Biochemist: The target is the probable nicotinate-nucleotide adenylyltransferase of Staphylococcus aureus.

Its sequence is: MKKIVLYGGQFNPIHTAHMIVASEVFHELQPDEFYFLPSFMSPLKKHNNFIDVQHRLTMIQMIIDELGFGDICDDEIKRGGQSYTYDTIKAFKEQHKDSELYFVIGTDQYNQLEKWYQIEYLKEMVTFVVVNRDKNSQNVENAMIAIQIPRVDISSTMIRQRVSEGKSIQVLVPKSVENYIKGEGLYEH

The starting minibinder is: SPHYKEVMGMLEVLFENYGEDLGVKSLKEMVDLAKKFAKEEGIPFEDSLKNDDDIDDFLYFVRENQ

Computed backbone of the complex, before any changes:
């Protein structure tokens, strides 16, 4: 059976900490396919941190090119509204019936999983991969996978704030993404 | 709605785990910060904190607003 990993996020922008998660999961699980799953974002703000979805997709592709693996699943963007993970995975599973699906979550999501919409059916469709950045081990359910990854405190909010203040984002994103943000004038008030 | 339940469930977890370290005194304060965060991000409150990176963004936001 084909192994497929799904990694969800806003990716606004995608950055070095996302690359670390993707790389650590990819090399631990050695999946046949790895998908970045960008969330839909409402275009409510005109002059702030909001950017056209095509910019987010371009920057994700730049990270894929740097990593040497991965693809983009834009199903949630095409749907154009609020998505439950259950609905996205159900649709993905129907298109990939002969595959084992792995869904990446953090420890905070793991601790909240019982509140997820249709979680019991979702657990039947995917194996959760719980990435842990803390030094303490994370005990997970027997059906799930725990992966220890290096702790890196980078967030997209930090990056957007630095750009708006004229501060450097060097190494917080790869050089290609840095050049793209500057060249397109993204996140500049 | 189920979206609302998910975001509220996440805020309960984040308050329990990080509230003291972040100087957040109540779940109500954490919820109010999340509504401010979602407004600044340009996303509906019910859609915030879905992904692990949303959570990281929110926690950074909280630290910067204390």
């Amino acid at each position: 059976m084909k192994k497929i990993v799904l990694y969800g996020g806003q990716f606004n922008p995608i950055h070095t900490a996302h690359m670390i998660v993707a790389s650590e999961v990819f090399h631990e699980l050695q999946p046949d396919e790895f998908y970045f799953l960008p969330s839909f974002m409402s275009p409510l703000k005109k002059h702030n941190n909001f950017i056209d979805v095509q910019h987010r997709l371009t920057m994700i592709q730049m990270i894929i090119d740097e990593l040497g693996f991965g693809d983009i699943c834009d199903d949630e963007i095409k749907r154009g509204g609020q998505s439950y993970t259950y609905d996205t995975i159900k649709a993905f599973k129907e298109q990939h019936k002969d595959s084992e699906l792995y869904f990446v979550i953090g420890t905070d999501q793991y601790n909240q999983l019982e509140k997820w919409y249709q979680i019991e059916y979702l657990k039947e469709m995917v194996t959760f991969v719980v990435v842990n950045r803390d030094k303490n081990s994370q005990n997970v359910e027997n059906a799930m996978i725990a992966i220890q990854i290096p702790r890196v405190d980078i967030s997209s909010t930090m990056i957007r704030q630095r750009v708006s203040e004229g501060k450097s984002i060097q190494v917080l994103v790869p050089k290609s993404v840095e050049n793209y943000i500057k060249g397109e004038g993204l996140y500049e008030h | 709605s189920p979206h609302y339940k998910e975001v509220m469930g996440m805020l309960e977890v984040l308050f329990e785990n990080y509230g003291e370290d972040l100087g957040v005194k109540s779940l109500k304060e954490m919820v109010d910060l999340a509504k401010k965060f979602a407004k600044e991000e340009g996303i509906p409150f019910e859609d915030s904190l879905k992904n692990d990176d949303d959570i990281d963004d929110f926690l950074y936001f909280v630290r910067e607003n204390q």

All structures and binding changes here are a model's predictions, not measurements. What does p.Glu6Asp do in the binder's first helix?

Structural biologist: It gives a large predicted loss. Glu6 rests against the target's Trp116 and hydrogen-bonds to the backbone of its Tyr117. Aspartate keeps the bond from its own backbone to target Gln112 but loses both other contacts, probably because it is one carbon shorter.

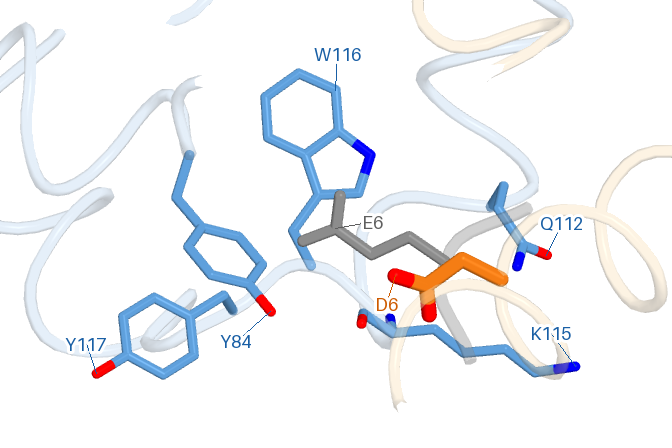
The p.Glu6Asp swap, with the old side chain gray, the new one orange and target residues, including Gln112, Trp116 and Tyr117, blue. These views use one predicted model apiece and draw its polar contacts as dashes; the text counts only contacts that most of the models share.

Biochemist: What about p.Asp52Ser, in the third helix?

Structural biologist: This variant is predicted to bind better and becomes the running best. Asp52 lies against target Gly106 and forms a salt bridge with target Arg133, whereas serine only grazes the surface. Elsewhere, the binder's backbone gains hydrogen bonds to the target's His47 and Gln82, so a smaller, neutral residue may let the binder settle differently.

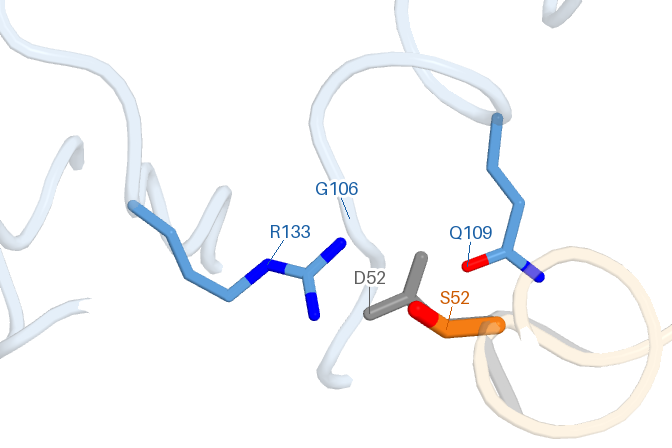
The p.Asp52Ser swap beside target Gly106, Gln109 and Arg133.

Biochemist: With Ser52 carried forward, how does p.Glu6Thr fare?

Structural biologist: The modelled interaction gets much weaker. Threonine hydrogen-bonds to the backbone of target Lys115 but gives up glutamate's contacts, and new bonds from binder Ser52 don't compensate. Like aspartate, it seems too short to reach the target's Trp116 and Tyr117.

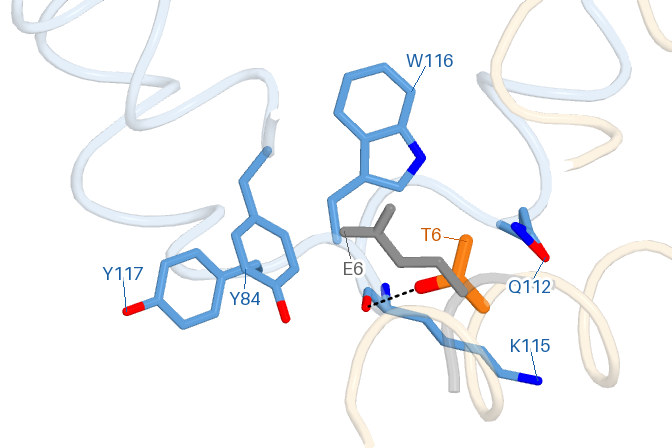
The p.Glu6Thr swap near target Gln112, Lys115, Trp116 and Tyr117.

Biochemist: And p.Glu41Lys, in the second helix?

Structural biologist: It is predicted to destabilize the complex severely. Glu41 forms a salt bridge with target Arg160, which lysine would plausibly repel. The model can't place this variant reliably, so its new contacts are unknown.

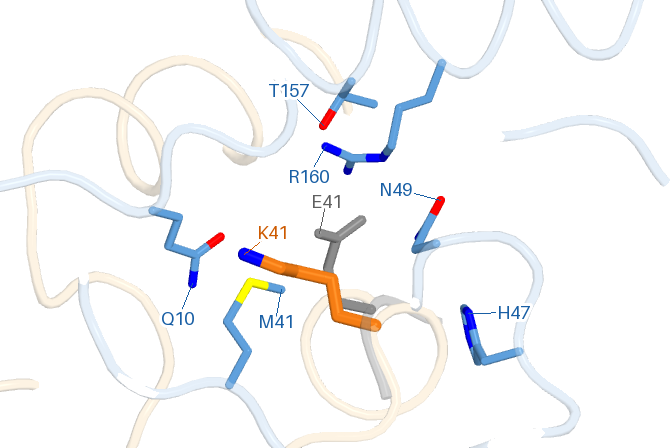
The p.Glu41Lys variant laid onto the earlier design's pose, near target His47, Asn49 and Arg160.

Biochemist: What happens with p.Asp53Glu, in the third helix?

Structural biologist: A large predicted loss follows. Asp53 nestles against the target's Gly9, Gln10 and His18, hydrogen-bonding to that histidine and to the target backbone at Gln10 and Phe11. Glutamate keeps only the His18 contacts. Since the charge is unchanged, the site appears to need a precisely placed carboxylate.

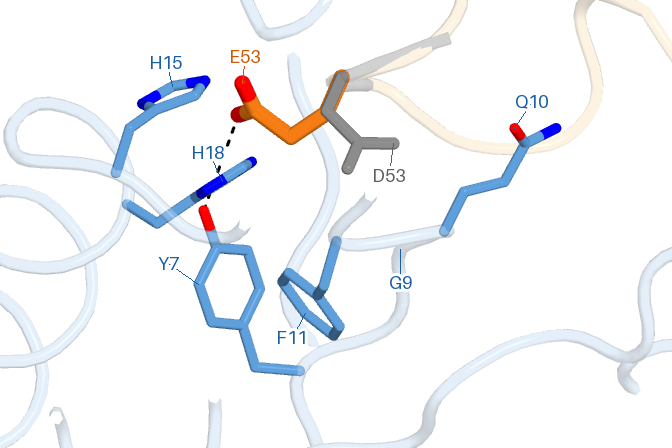
The p.Asp53Glu swap among target Gly9, Gln10, Phe11 and His18.

Biochemist: And p.Asp53Gln at the same position?

Structural biologist: It is predicted to bind far worse than the running best. Glutamine still leans on target His18 but makes none of aspartate's hydrogen bonds. Being longer and neutral, it probably suits the backbone amides of that target loop poorly.

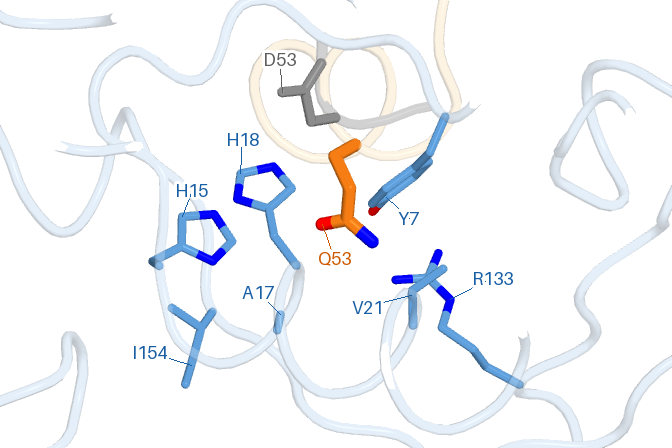
The p.Asp53Gln swap near target Tyr7, His15, His18 and Arg133.

Biochemist: Further along that helix, what does p.Tyr60Lys do?

Structural biologist: The modelled interaction gets weaker. Tyr60 lies across the target's Thr157 and Met158 and hydrogen-bonds to its Gln161. Lysine retains only the Met158 contact, suggesting that a flexible chain can't replace a broad ring with a polar tip.

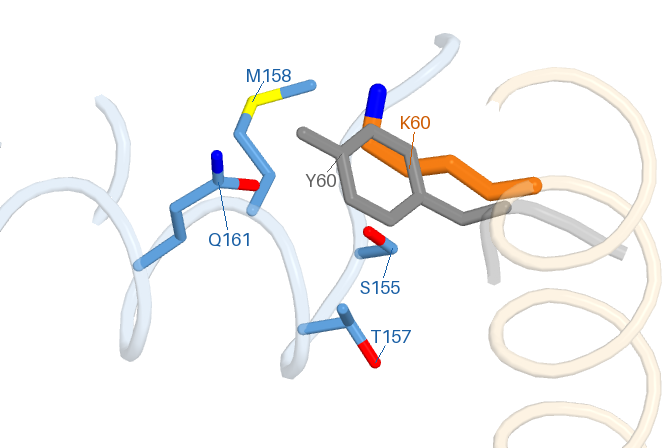
The p.Tyr60Lys swap beside target Thr157, Met158 and Gln161.

Biochemist: How about p.Met10Arg, in the first helix?

Structural biologist: That variant is predicted to bind much worse. Met10 fits against the target's Asp108, Gln109 and Gln112. Arginine may be too bulky or polar for that spot, but there is no trustworthy arrangement of the complex to check this against.

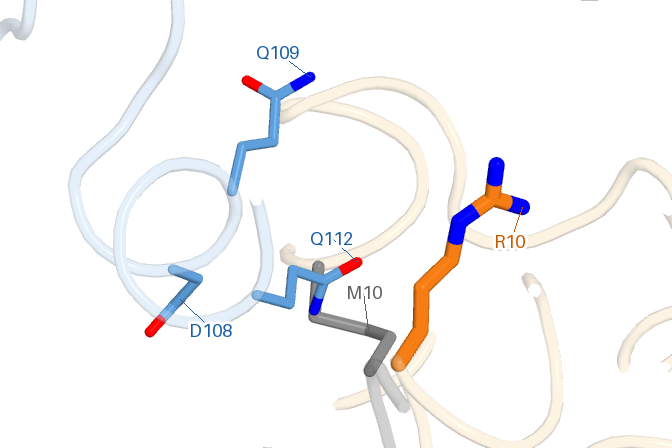
The p.Met10Arg swap with target Asp108, Gln109 and Gln112.

Biochemist: What comes of p.His3Tyr, near the start of that helix?

Structural biologist: It brings a predicted gain and joins Ser52 in the running best. Both rings sit against the target's Gln82 and Tyr84. Histidine's side chain hydrogen-bonds to both, while tyrosine bonds to Tyr84 through its own backbone. The larger ring may cover this patch better, though the contacts don't clearly explain the gain.

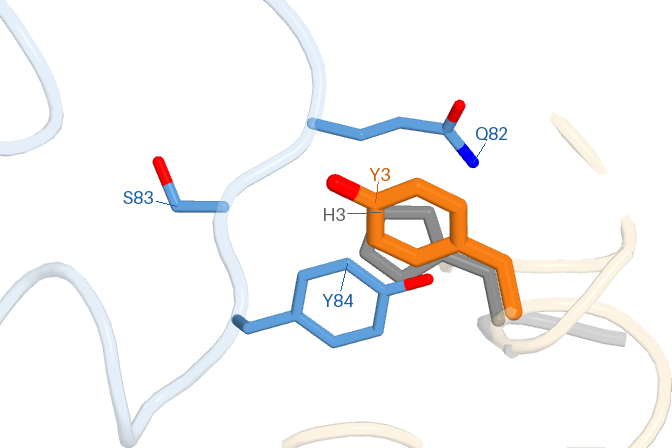
The p.His3Tyr swap alongside target Gln82, Ser83 and Tyr84.

Biochemist: On that background, what does p.Met10Asn do?

Structural biologist: It is predicted to destabilize the complex greatly. Asparagine touches and hydrogen-bonds to target Gln112 but loses methionine's contacts with target Asp108 and Gln109. Taken with arginine, this suggests that a long, nonpolar side chain fits best here, despite the polar neighbors.

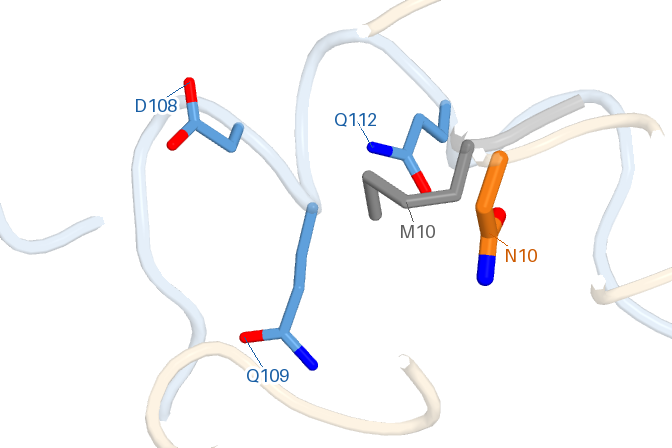
The p.Met10Asn swap near target Asp108, Gln109 and Gln112.

Biochemist: And p.Asp56Ser, in the third helix?

Structural biologist: Predicted binding is about the same, so the running best keeps Asp56. Its salt bridge with target Arg133 disappears in the variant, where serine merely brushes that arginine and target Ser155. The bridge apparently adds little.

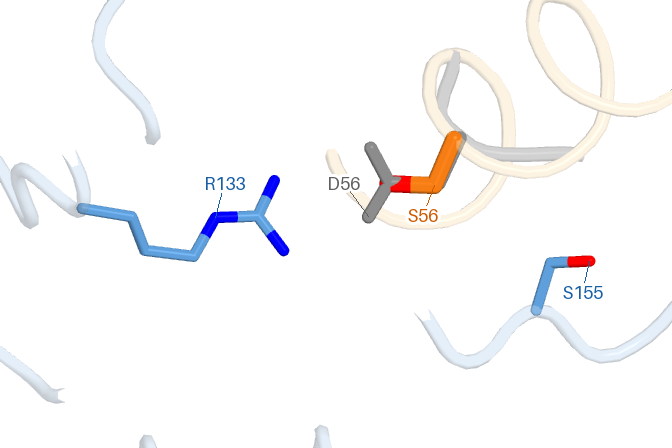
The p.Asp56Ser swap beside target Arg133 and Ser155.

Biochemist: Back in the second helix, how does p.Glu41Gln fare?

Structural biologist: The predicted loss is large. In the running best, Glu41 hydrogen-bonds to target Asn49 besides pairing with target Arg160. Glutamine manages only a hydrogen bond to the arginine. Its shape is so similar that negative charge looks decisive, which also fits the lysine result.

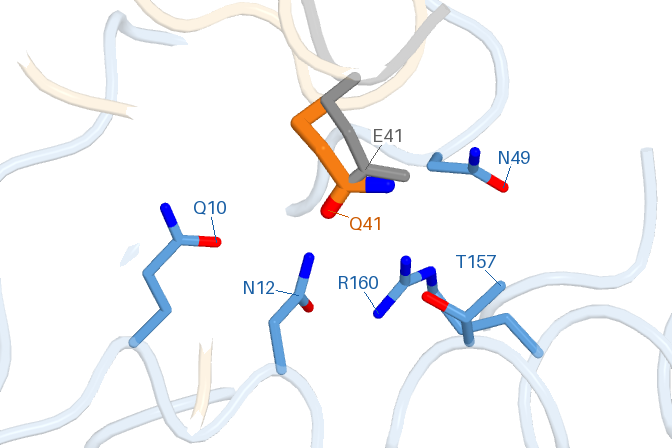
The p.Glu41Gln swap near target Asn49, Thr157 and Arg160.

Biochemist: What about p.Asp56Ala?

Structural biologist: The modelled interaction is essentially unchanged, and the swap isn't kept. Alanine gives up the bridge to target Arg133 and only skims target Ser155. As with serine, the lost attraction may be offset by no longer having to strip water from the charges.

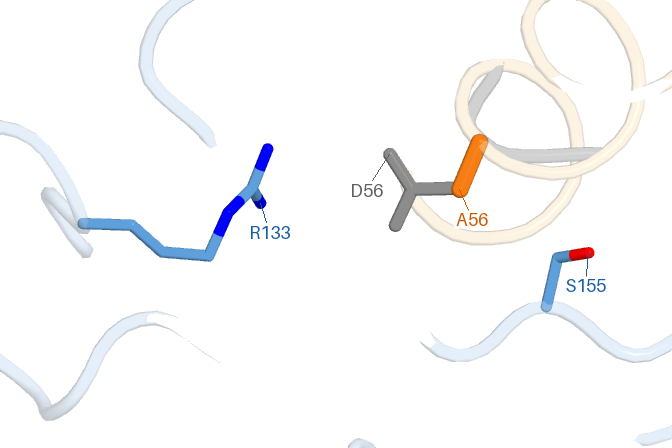
The p.Asp56Ala swap with target Arg133 and Ser155.

Biochemist: What does p.Tyr18Arg do in the first helix?

Structural biologist: It is predicted to stabilize the complex and enters the running best. Tyrosine touches and hydrogen-bonds to target Asp108, whereas arginine forms a salt bridge with it. The binder's loop residues Gly42 and Pro44 also pick up contacts with target Leu44, so both charge pairing and the loop's fit may contribute.

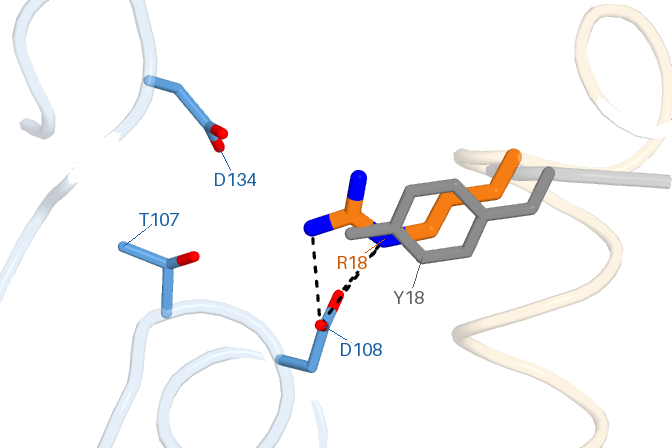
The p.Tyr18Arg swap near target Thr107, Asp108 and Asp134.

Biochemist: And p.Glu64Ile, toward the end of the third helix?

Structural biologist: Predicted binding hardly moves, so Glu64 stays. Either side chain makes only glancing contact with target Gln161, probably too little for its chemistry to matter.

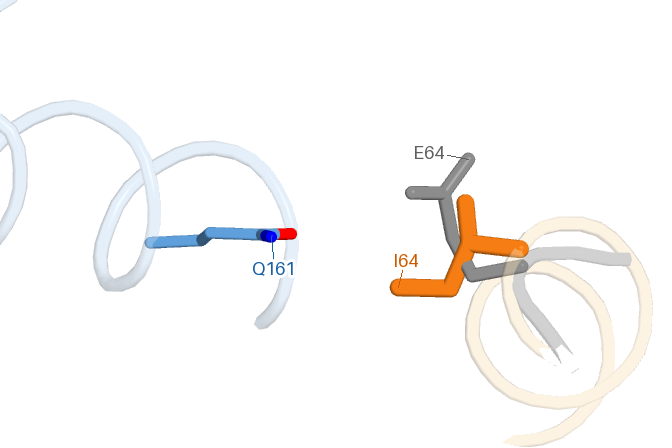
The p.Glu64Ile swap beside target Gln161.

Biochemist: How does p.Asp53Thr turn out?

Structural biologist: The modelled interaction gets far weaker. Threonine touches target His18 but loses all of aspartate's hydrogen bonds, and the binder's loop lets go of target Leu44. Like glutamate and glutamine, it presumably can't offer a carboxylate at the distance the target backbone needs.

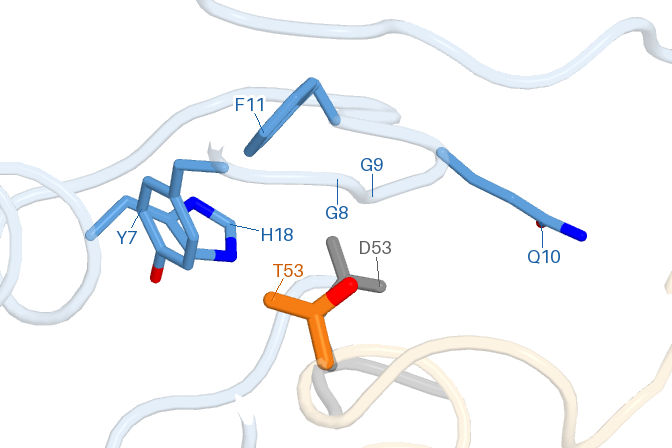
The p.Asp53Thr swap among target Gly9, Gln10, Phe11 and His18.

Biochemist: Which design is best overall?

Structural biologist: The one carrying p.His3Tyr + p.Tyr18Arg + p.Asp52Ser, which is predicted to bind far better than the start and has a confidently modelled interface.

Its sequence is: SPYYKEVMGMLEVLFENRGEDLGVKSLKEMVDLAKKFAKEEGIPFEDSLKNSDDIDDFLYFVRENQ

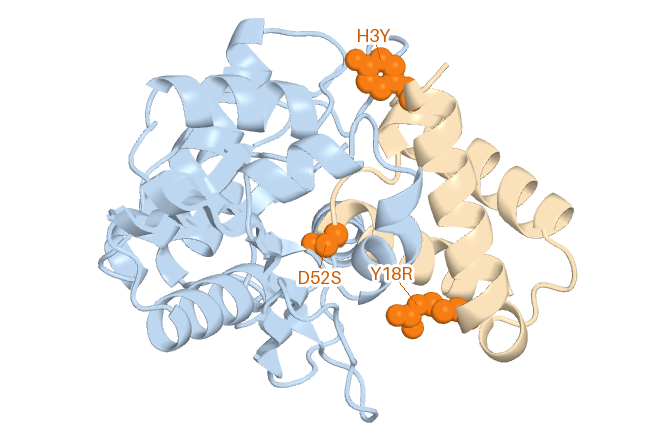
The whole final complex, with the target pale blue, the binder pale orange and the side chains that differ from the start as orange spheres.

Biochemist: So what does this target want from a binder?

Structural biologist: The predictions favor specific acids at three binder positions: Asp53 for the target's His18 and the backbone of its Gln10 and Phe11, Glu41 for its Arg160, and Glu6 to reach its Trp116 and Tyr117. They also favor nonpolar methionine at binder position 10, tyrosine rings at 3 and 60, a small serine at 52, and arginine at 18, facing target Asp108. Binder positions 56 and 64 tolerate the swaps tried, while the binder's Lys50, Asn51 and Asp57 make polar contacts whose importance is untested.

The predictions argue against shortening Glu6, neutralizing or reversing Glu41, putting a polar residue at 10 or lysine at 60, and replacing Asp53, even with another acid.